Editing an antibody Fv against a Leptonema illini protein

The target, a DNA polymerase beta domain protein region from Leptonema illini: MTLEAEARKRMVACLTETPIESAYLFGSYATGQAEADSDVDILVKLPPEVNLLQLAKIKRSLEKATGKRVDLLTEEGIAPDIRPFVNRQKILIYERHR

The starting Fv, its heavy (H:) and light (L:) chains each numbered sequentially: VH: EVQLVQSGAEVKKPGESLKISCKGSGYSFTSYLVGWVRQMPGKGLEWMGIILLDDSDTRYSPSFQGQVTISADKSISTAYLQWSSLKASDTAMYYCARRPVADPGSEFWGQGTLVTVSS VL: DIQMTQSPSSLSASVGDRVTITCRASQSIDSNLNWYQQKPGKAPKLLIYAASNLQSGVPSRFSGSGSGTDFTLTISSLQPEDFATYYCQQTKTLPRTFGQGTKVEVK

The two are predicted to dock like this:
């Protein structure tokens, strides 16, 4: 299964109110293999000033928007040996316009 | 609860084929990697290779490239390790390990499959 | 491939001892190192990931340190259940590679 269109819209609306520079969906929701209890895996780019409290707040807001558990990761949070797998499957869902 | 259950012990003769399995349950397997590890009797751990279940992207250790086949059936959340022609030196314990793409601390291991190859 | 060399290959220790096991990588792996514990007949158990992060449910007497090429697993006060074989594994590049193991035996 993939992420429902309305859940995706709410997620994007949530992201526009954050300092996040870009967000990609990856994992089972990106590949269409998710089940009802699958986590939503999101790879984000952040400005350097975003702290852990702000990141935790963004995570909770996305969980409310999707009704699912959300894992937020940065490039540094993904082990180097598996980055090629993530980069191949990721799907852009949000990018901040300048 | 996430579990990895491996197929039962095997006793084989040299030259026979074999396919052993590693089945996940509790969560979807399609967004994470399954690795295979060999342990020969009384020896250390050897990393054999890894497969991404959702598209079967597979990478092997050079020592095992061409010696085994790693594959998956994502519809039943199962990874496989397969030999076309077993050798006595393939006698070992074989473990599978699940690693989610996003969480390196959430690694799970199967119980192991003992493969004995003797005349 | 990145080779991992553990030291020592085995050691004898008593309950309560401080135990130190080292692992050296043939090239820098930054902090991309796991430590595993294995008891006879059992699957390996992840203790520490990314050099120093303690896996959930692992006792605080276990700690990991190091970066680059030199890494250390420390057991601050050895317990009876800690007699086992310990392996390091680099996770920087594929293929992942294990050290040869360190057997911790009762003295």
């Amino acid at each position: 299964m993939t992420l429902e269109a309305e859940a995706r819209k709410r997620m994007v609306a949530c992201l526009t109110e954050t300092p996040i520079e870009s967000a990609y969906l990856f994992g089972s929701y990106a590949t269409g293999q998710a089940e009802a209890d699958s986590d939503v895996d999101i790879l984000v780019k952040l400005p350097p000033e975003v702290n852990l409290l702000q990141l935790a707040k963004i995570k909770r807001s996305l969980e409310k928007a999707t009704g699912k558990r959300v894992d937020l990761l940065t490039e540094e949070g993904i082990a180097p040996d598996i980055r090629p797998f993530v980069n191949r499957q990721k799907i852009l869902i949000y990018e901040r316009h300048r | 609860e996430v579990q990895l259950v491996q197929s039962g012990a095997e006793v084989k003769k040299p030259g026979e084929s074999l396919k052993i399995s590693c089945k996940g349950s509790g969560y979807s397997f399609t967004s994470y990697l399954v690795g295979w590890v060999r342990q020969m009797p009384g020896k250390g751990l050897e990393w054999m290779g890894i497969i991404l279940l959702d598209d079967s992207d597979t990478r092997y250790s050079p020592s095992f490239q061409g010696q085994v086949t790693i594959s998956a059936d994502k519809s039943i959340s199962t990874a496989y390790l397969q030999w076309s022609s077993l050798k006595a030196s393939d006698t070992a314990m074989y473990y599978c390990a699940r690693r989610p793409v996003a969480d390196p601390g959430s690694e799970f291991w199967g119980q192991g499959t003992l493969v004995t190859v003797s005349s | 491939d990145i080779q991992m060399t553990q030291s020592p290959s085995s050691l004898s220790a008593s309950v309560g001892d401080r135990v130190t096991i080292t692992c050296r990588a043939s090239q820098s792996i930054d902090s991309n190192l796991n430590w595993y514990q294995q008891k006879p007949g059992k699957a390996p158990k992840l203790l520490i990931y990314a050099a120093s992060n303690l896996q959930s449910g692992v006792p605080s007497r276990f700690s990991g340190s190091g970066s680059g090429t030199d890494f250390t697993l420390t057991i601050s006060s050895l317990q009876p259940e800690d007699f086992a074989t310990y392996y390091c594994q680099q996770t920087k590049t594929l293929p992942r590679t294990f050290g040869q193991g360190t057997k911790v035996e009762v003295k």

All structures and binding outcomes here were predicted by computation, and none was measured in an experiment.

1. The first candidate changed L to A at position H:33, in CDR-H1, and L to Y at position L:94, in CDR-L3. Neither leucine had assignable contacts, because the starting design could not be placed reliably on the target. The pair was predicted to be a regression, and the start remained the working design. The candidate's placement was also uncertain, leaving no structural explanation.

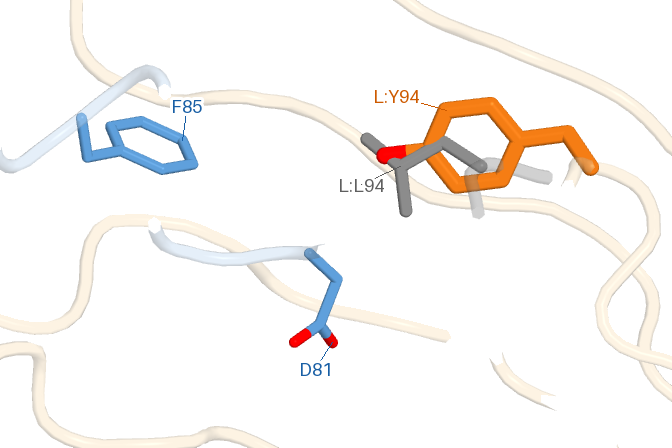
L to Y at position L:94 near target D81 and F85, with the old side chain gray, the new one orange and target residues blue. Only one of the repeated predictions is pictured each time, with dashes for its possible hydrogen bonds; the description keeps to bonds found in a majority of the models.

2. N to Y at position L:32 replaced a CDR-L1 residue whose partners were unknown. The model indicated essentially unaltered binding, and the edit was not kept. Exchanging a small amide for an aromatic ring did not settle the Fv into a defined position.

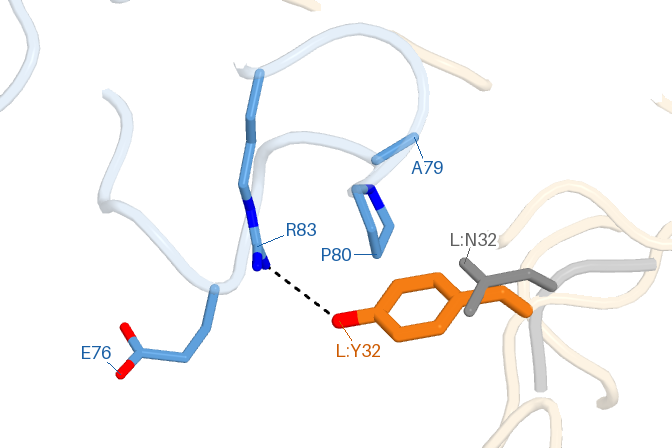
N to Y at position L:32, with target E76, A79, P80 and R83.

3. This candidate combined Y to F at position H:27 in CDR-H1, L to I at position H:52 in CDR-H2, and, in CDR-L3, L to D at position L:94 and R to M at position L:96. None of the old residues had established contacts. The set was computed to be unfavorable for binding and was dropped. It made CDR-L3 more negative, but without a dependable complex no cause could be assigned.

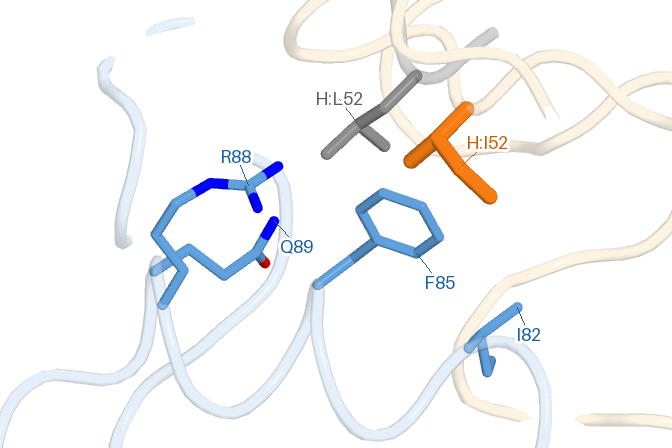
L to I at position H:52, with target I82, F85, R88 and Q89.

4. D to E at position H:57 lengthened a CDR-H2 acid that had no defined partner. The edit strengthened predicted binding and entered the working design. The Fv now adopted a credible position, with H:E57 lying against target F85 and R88. The extra methylene probably offered more surface to the phenyl ring while carrying the negative charge toward the arginine.

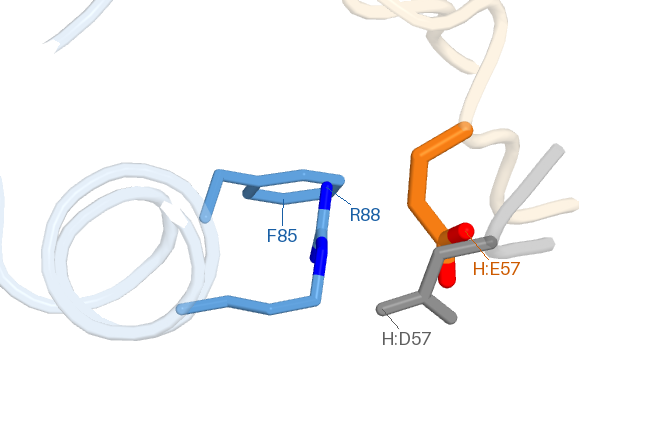
D to E at position H:57, with target F85 and R88.

5. E to Q at position H:107, in CDR-H3, accompanied N to Y at position L:32. The glutamate had no lasting target contact, while the asparagine rested on target P80. The prediction was a step back from the working design, and the pair was discarded. The binding position became uncertain again. Tyrosine alone had been neutral in candidate 2, which cast suspicion on the lost charge, although the backgrounds differed.

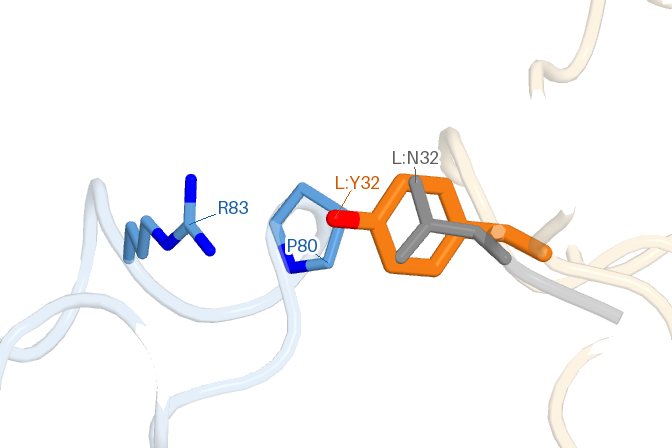
N to Y at position L:32, with target P80 and R83.

6. The edits were S to V at position H:28, A to G at position H:102, T to E at position L:93 and R to K at position L:96. The CDR-H1 serine had grazed target D37, D39 and R69, and the CDR-H3 alanine had leaned on target L73. The threonine had brushed target D81, with which the arginine formed a salt bridge. The model returned severely impaired binding, and nothing was retained. No reliable complex remained. Adding an acid near target D81 while shortening its cationic partner may have contributed.

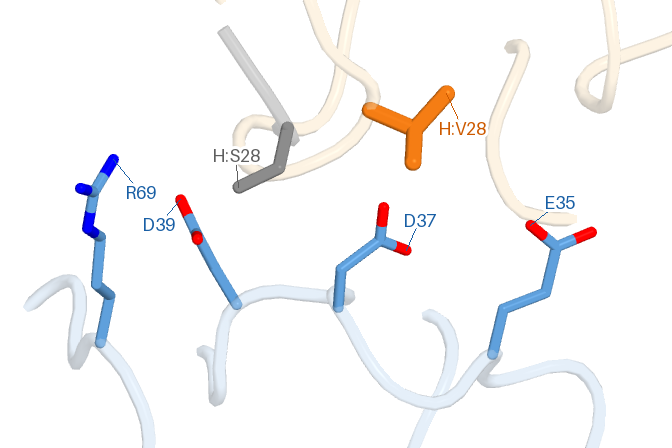
S to V at position H:28, with target E35, D37, D39 and R69.

7. T to I at position L:91 altered a CDR-L3 residue in glancing contact with target P80 and D81. The edit was unfavorable for modelled binding and was set aside. The Fv could no longer be placed with confidence. A larger, wholly nonpolar side chain may have fitted poorly beside the target's carboxylate.

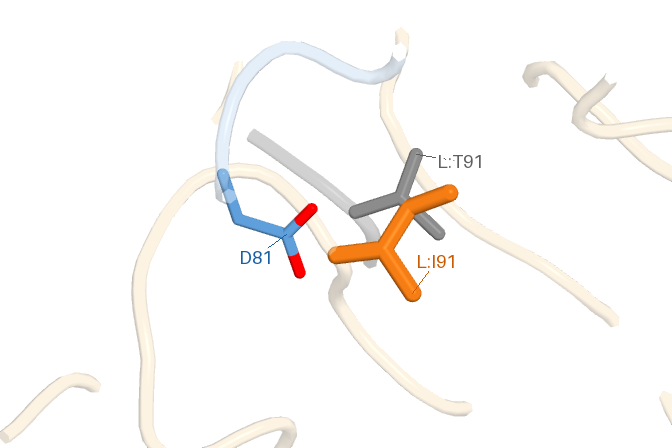
T to I at position L:91, with target D81.

8. This candidate carried D to N at position H:55, A to E at position H:102, P to A at position H:104 and N to W at position L:32. H:D55 had formed a salt bridge with target R88, H:A102 had met target L73, and L:N32 had met target P80; H:P104 had no regular partner. Together the edits weakened predicted binding and were rejected. The interface became ill defined. Removing an ion pair and putting a charge beside a leucine were both plausible costs, though neither was isolated.

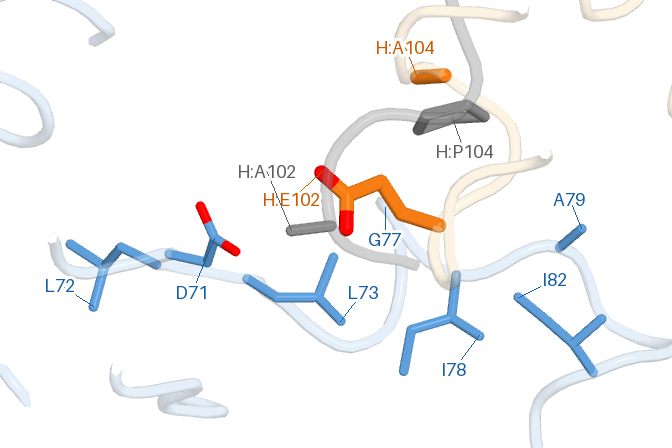
A to E at position H:102 and P to A at position H:104, overlaid on the earlier design's pose, with target L73, G77, I78 and A79.

9. D to E at position H:54 and R to K at position H:59, both in CDR-H2, joined N to K at position L:32 and L to Y at position L:94. H:D54 had lain against target S28 and hydrogen-bonded to its backbone. H:R59 had contacted target F85, L:N32 target P80, and L:L94 target D81 and F85. The computed result was a large regression, so the working design stood. New contacts could not be assigned. Tyrosine at L:94 had also featured in candidate 1, suggesting crowding near target F85 without establishing it.

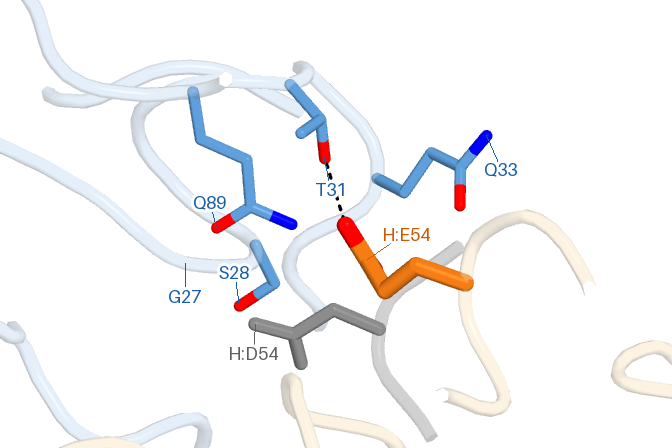
D to E at position H:54, with target G27, S28, T31 and Q33.

10. K to N at position L:92 changed a CDR-L3 residue whose backbone hydrogen-bonded to that of target D81. The model reported impaired binding, and lysine stayed. The candidate had no trustworthy placement. A main-chain bond does not require lysine, so the old contact did not directly explain the loss.

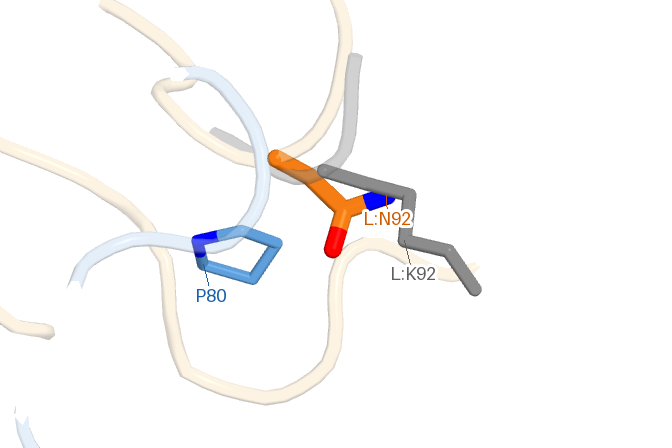
K to N at position L:92, with target P80.

11. The edits were D to Q at position H:55, V to Y at position H:101, T to M at position L:91 and L to E at position L:94. The aspartate had paired with target R88, and the CDR-H3 valine had pressed against target I82. The threonine had skimmed target P80 and D81, and the leucine had rested against target D81 and F85. The combination was predicted to be strongly unfavorable and was abandoned. No dependable arrangement emerged. The lost salt bridge, a bulky ring at a close contact and an acid facing target D81 could each have mattered.

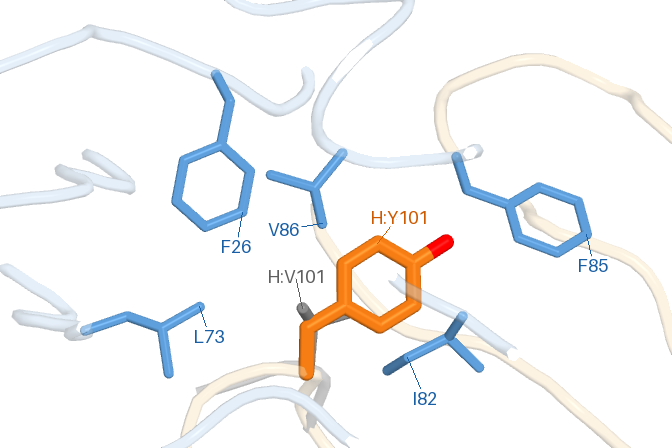
V to Y at position H:101, overlaid on the earlier design's pose, with target F26, L73, I82, F85 and V86.

12. S to T at position H:28 added a methyl group to the serine that lightly touched target D37, D39 and R69. This weakened computed binding and was not adopted. The Fv's position became doubtful. Threonine, like the valine in candidate 6, branches at the beta carbon and may have suited the loop poorly, but such faint contacts explained little.

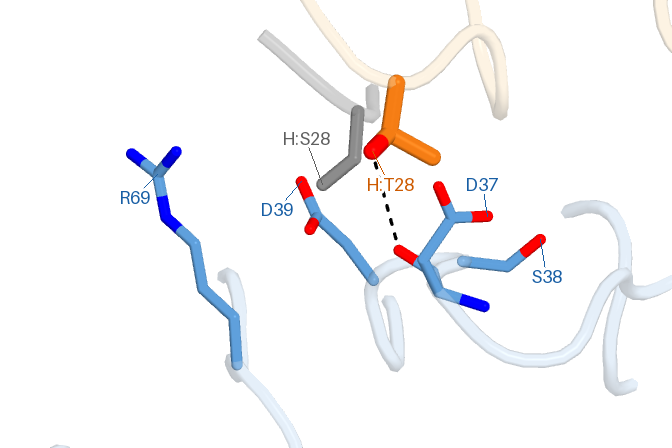
S to T at position H:28, with target D37, S38, D39 and R69.

13. This candidate combined D to I at position H:54, R to I at position H:99, P to L at position H:104 and K to N at position L:92. H:D54 and L:K92 had hydrogen-bonded to the backbones of target S28 and D81, respectively. In CDR-H3, H:R99 had grazed target A79, D81 and I82, while H:P104 lacked a stable contact. The prediction was a large improvement, and all four edits entered the working design. H:I54 now lay across target S28, T31 and Q33. H:I99 and H:L104 made no persistent contact, and L:N92 only brushed target P80 and D81. Elsewhere, H:V101 took over target L73 from H:A102, and framework H:K74 lost its bond to the backbone of target Q33. New main-chain hydrogen bonds joined H:V101 to target A79 and H:D103 to target G77. Broader packing at H:54 and a rearranged CDR-H3 were likely contributors, although no single edit could be credited.

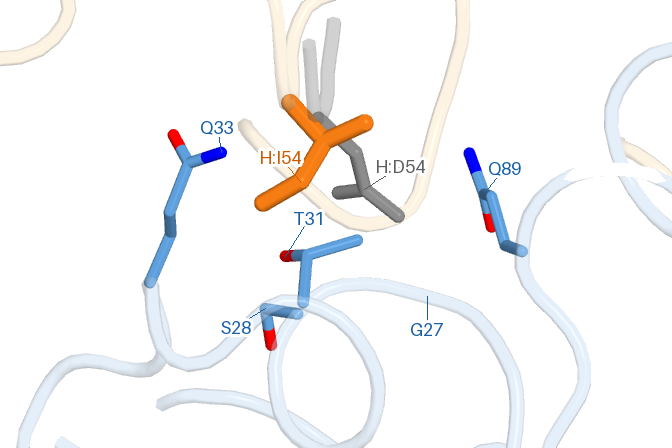
D to I at position H:54, with target G27, S28, T31 and Q33.

14. S to P at position H:28 and T to A at position H:30 removed two CDR-H1 hydroxyls. The serine had lightly touched target D37, S38 and D39, and the threonine target S28 and S38. The model showed binding about unaltered, and the pair was not kept. H:P28 still grazed both aspartates, while H:A30 had no steady partner. H:I54 gained target G27, contact with target L73 passed back to H:A102, and H:D55 lost its salt bridge to target R88. These shifts may have offset one another.

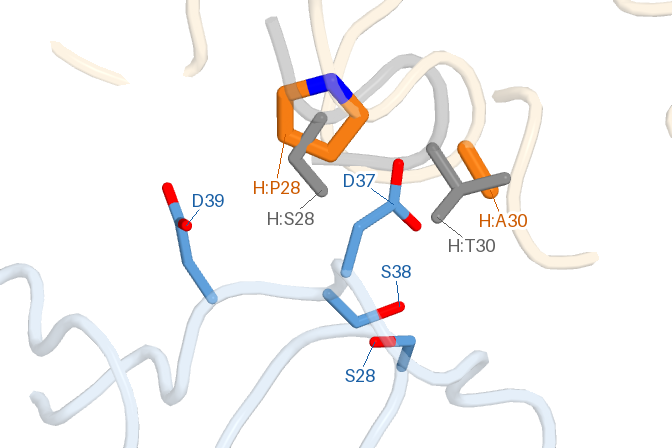
S to P at position H:28 and T to A at position H:30, with target S28, D37, S38 and D39.

15. A to G at position H:102 came with T to V at position L:91. The alanine had skimmed target L73, G77, I78 and A79, and the threonine target P80 and D81. The pair was highly unfavorable for predicted binding and was discarded. Both new residues kept those light contacts, but H:D103 no longer rested on target A79, a small change for so large a loss. Glycine may have loosened CDR-H3, or L:91 may have needed its hydroxyl, consistent with candidate 7.

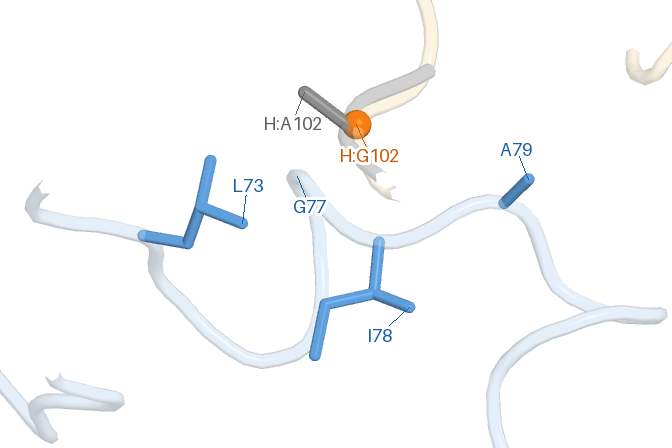
A to G at position H:102, with target L73, G77, I78 and A79.

16. I to V at position H:50, in CDR-H2, was paired with D to N at position H:103. The isoleucine had contacted target F85; the aspartate had rested on target A79 and shared a main-chain hydrogen bond with target G77. The edits strengthened modelled binding, and both joined the working design. H:V50 had no lasting target contact, whereas H:N103 preserved both interactions. The contacts did not explain the gain, though a neutral amide may have been cheaper to desolvate beside an alanine.

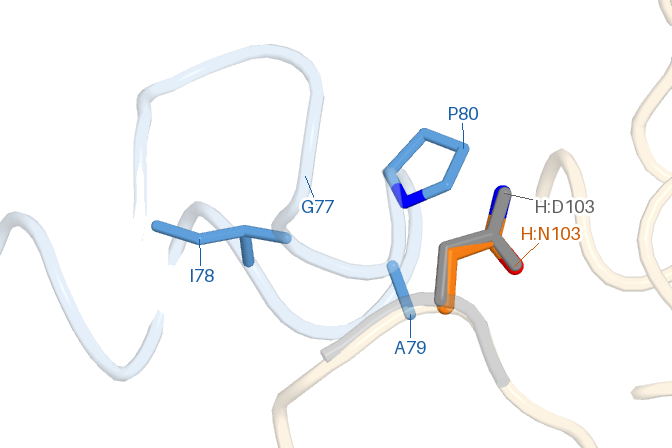
D to N at position H:103, with target G77, I78, A79 and P80.

17. N to Y at position L:32 was tried in this new background, where the asparagine still lay against target P80. The prediction was no appreciable change from the working design, and asparagine remained. Tyrosine met the same proline. Aromatic rings often stack well on proline, but here the larger surface apparently added little.

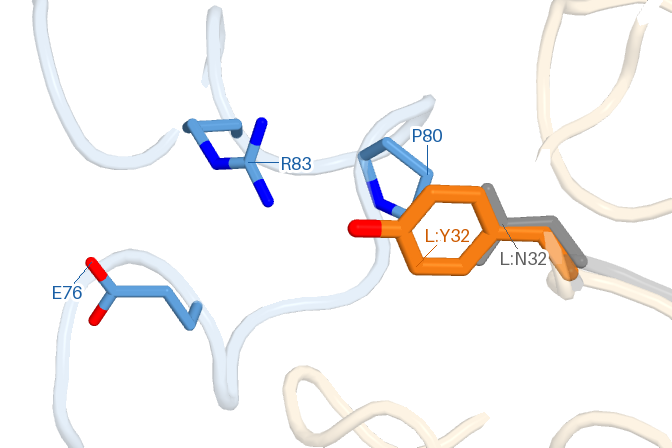
N to Y at position L:32, with target E76, P80 and R83.

18. P to A at position H:100 and L to M at position H:104 changed two CDR-H3 residues with no consistent target contact. The model gave greatly impaired binding, and neither edit was kept. The complex lost its defined arrangement. Direct contacts offered no explanation, but the rigid proline or the branched leucine may have supported the shape of the loop.

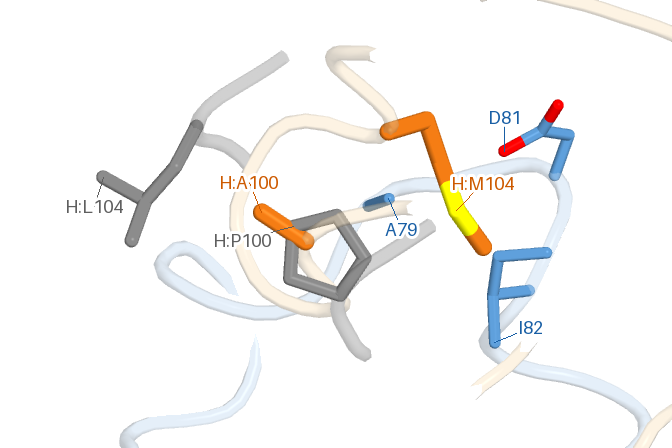
L to M at position H:104 and P to A at position H:100, overlaid on the earlier design's pose, with target A79, D81 and I82.

The best design overall was candidate 16, which carried the edits of candidates 4, 13 and 16. It was predicted to bind far better than the start, with moderate confidence in its interface.

Its sequence: VH: EVQLVQSGAEVKKPGESLKISCKGSGYSFTSYLVGWVRQMPGKGLEWMGVILLIDSETRYSPSFQGQVTISADKSISTAYLQWSSLKASDTAMYYCARIPVANLGSEFWGQGTLVTVSS VL: DIQMTQSPSSLSASVGDRVTITCRASQSIDSNLNWYQQKPGKAPKLLIYAASNLQSGVPSRFSGSGSGTDFTLTISSLQPEDFATYYCQQTNTLPRTFGQGTKVEVK

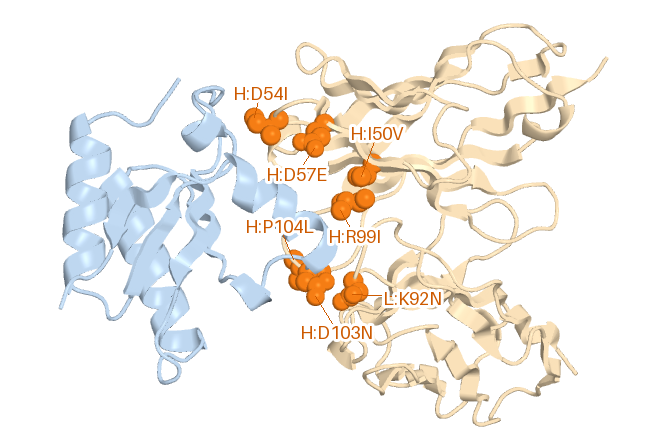
The final complex, with the target pale blue, the binder pale orange and side chains that differ from the start as orange spheres.

The predictions favored a binder that covered the target's nonpolar surface around I82 and F85. H:L33 met both residues, while H:L52, H:E57, H:R59 and L:L94 gathered around the phenylalanine. The compact H:V101 fitted among target F26, L73, I78 and I82. Complementary charges flanked this patch: H:D55 and H:E57 formed salt bridges with target R88, and L:R96 with target D81. The preference for glutamate over aspartate at H:57 was the only gain traced to a single edit.

They also favored a CDR-H3 that paired its backbone with target G77 and A79, with alanine at H:102 against target L73, asparagine at H:103, and H:P100 and H:L104 as possible supports. Elsewhere, the nonpolar H:I54 covered target S28, T31 and Q33, H:K74 hydrogen-bonded to target Q33, and either asparagine or tyrosine served at L:32 against target P80.

The predictions disfavored nonpolar replacements at L:91 and beta-branched residues at H:28. On the weaker evidence of combined edits, they also argued against glycine at H:102, tyrosine or an acid at L:94, and replacing H:D55, L:R96 or the H:P100 and H:L104 pair.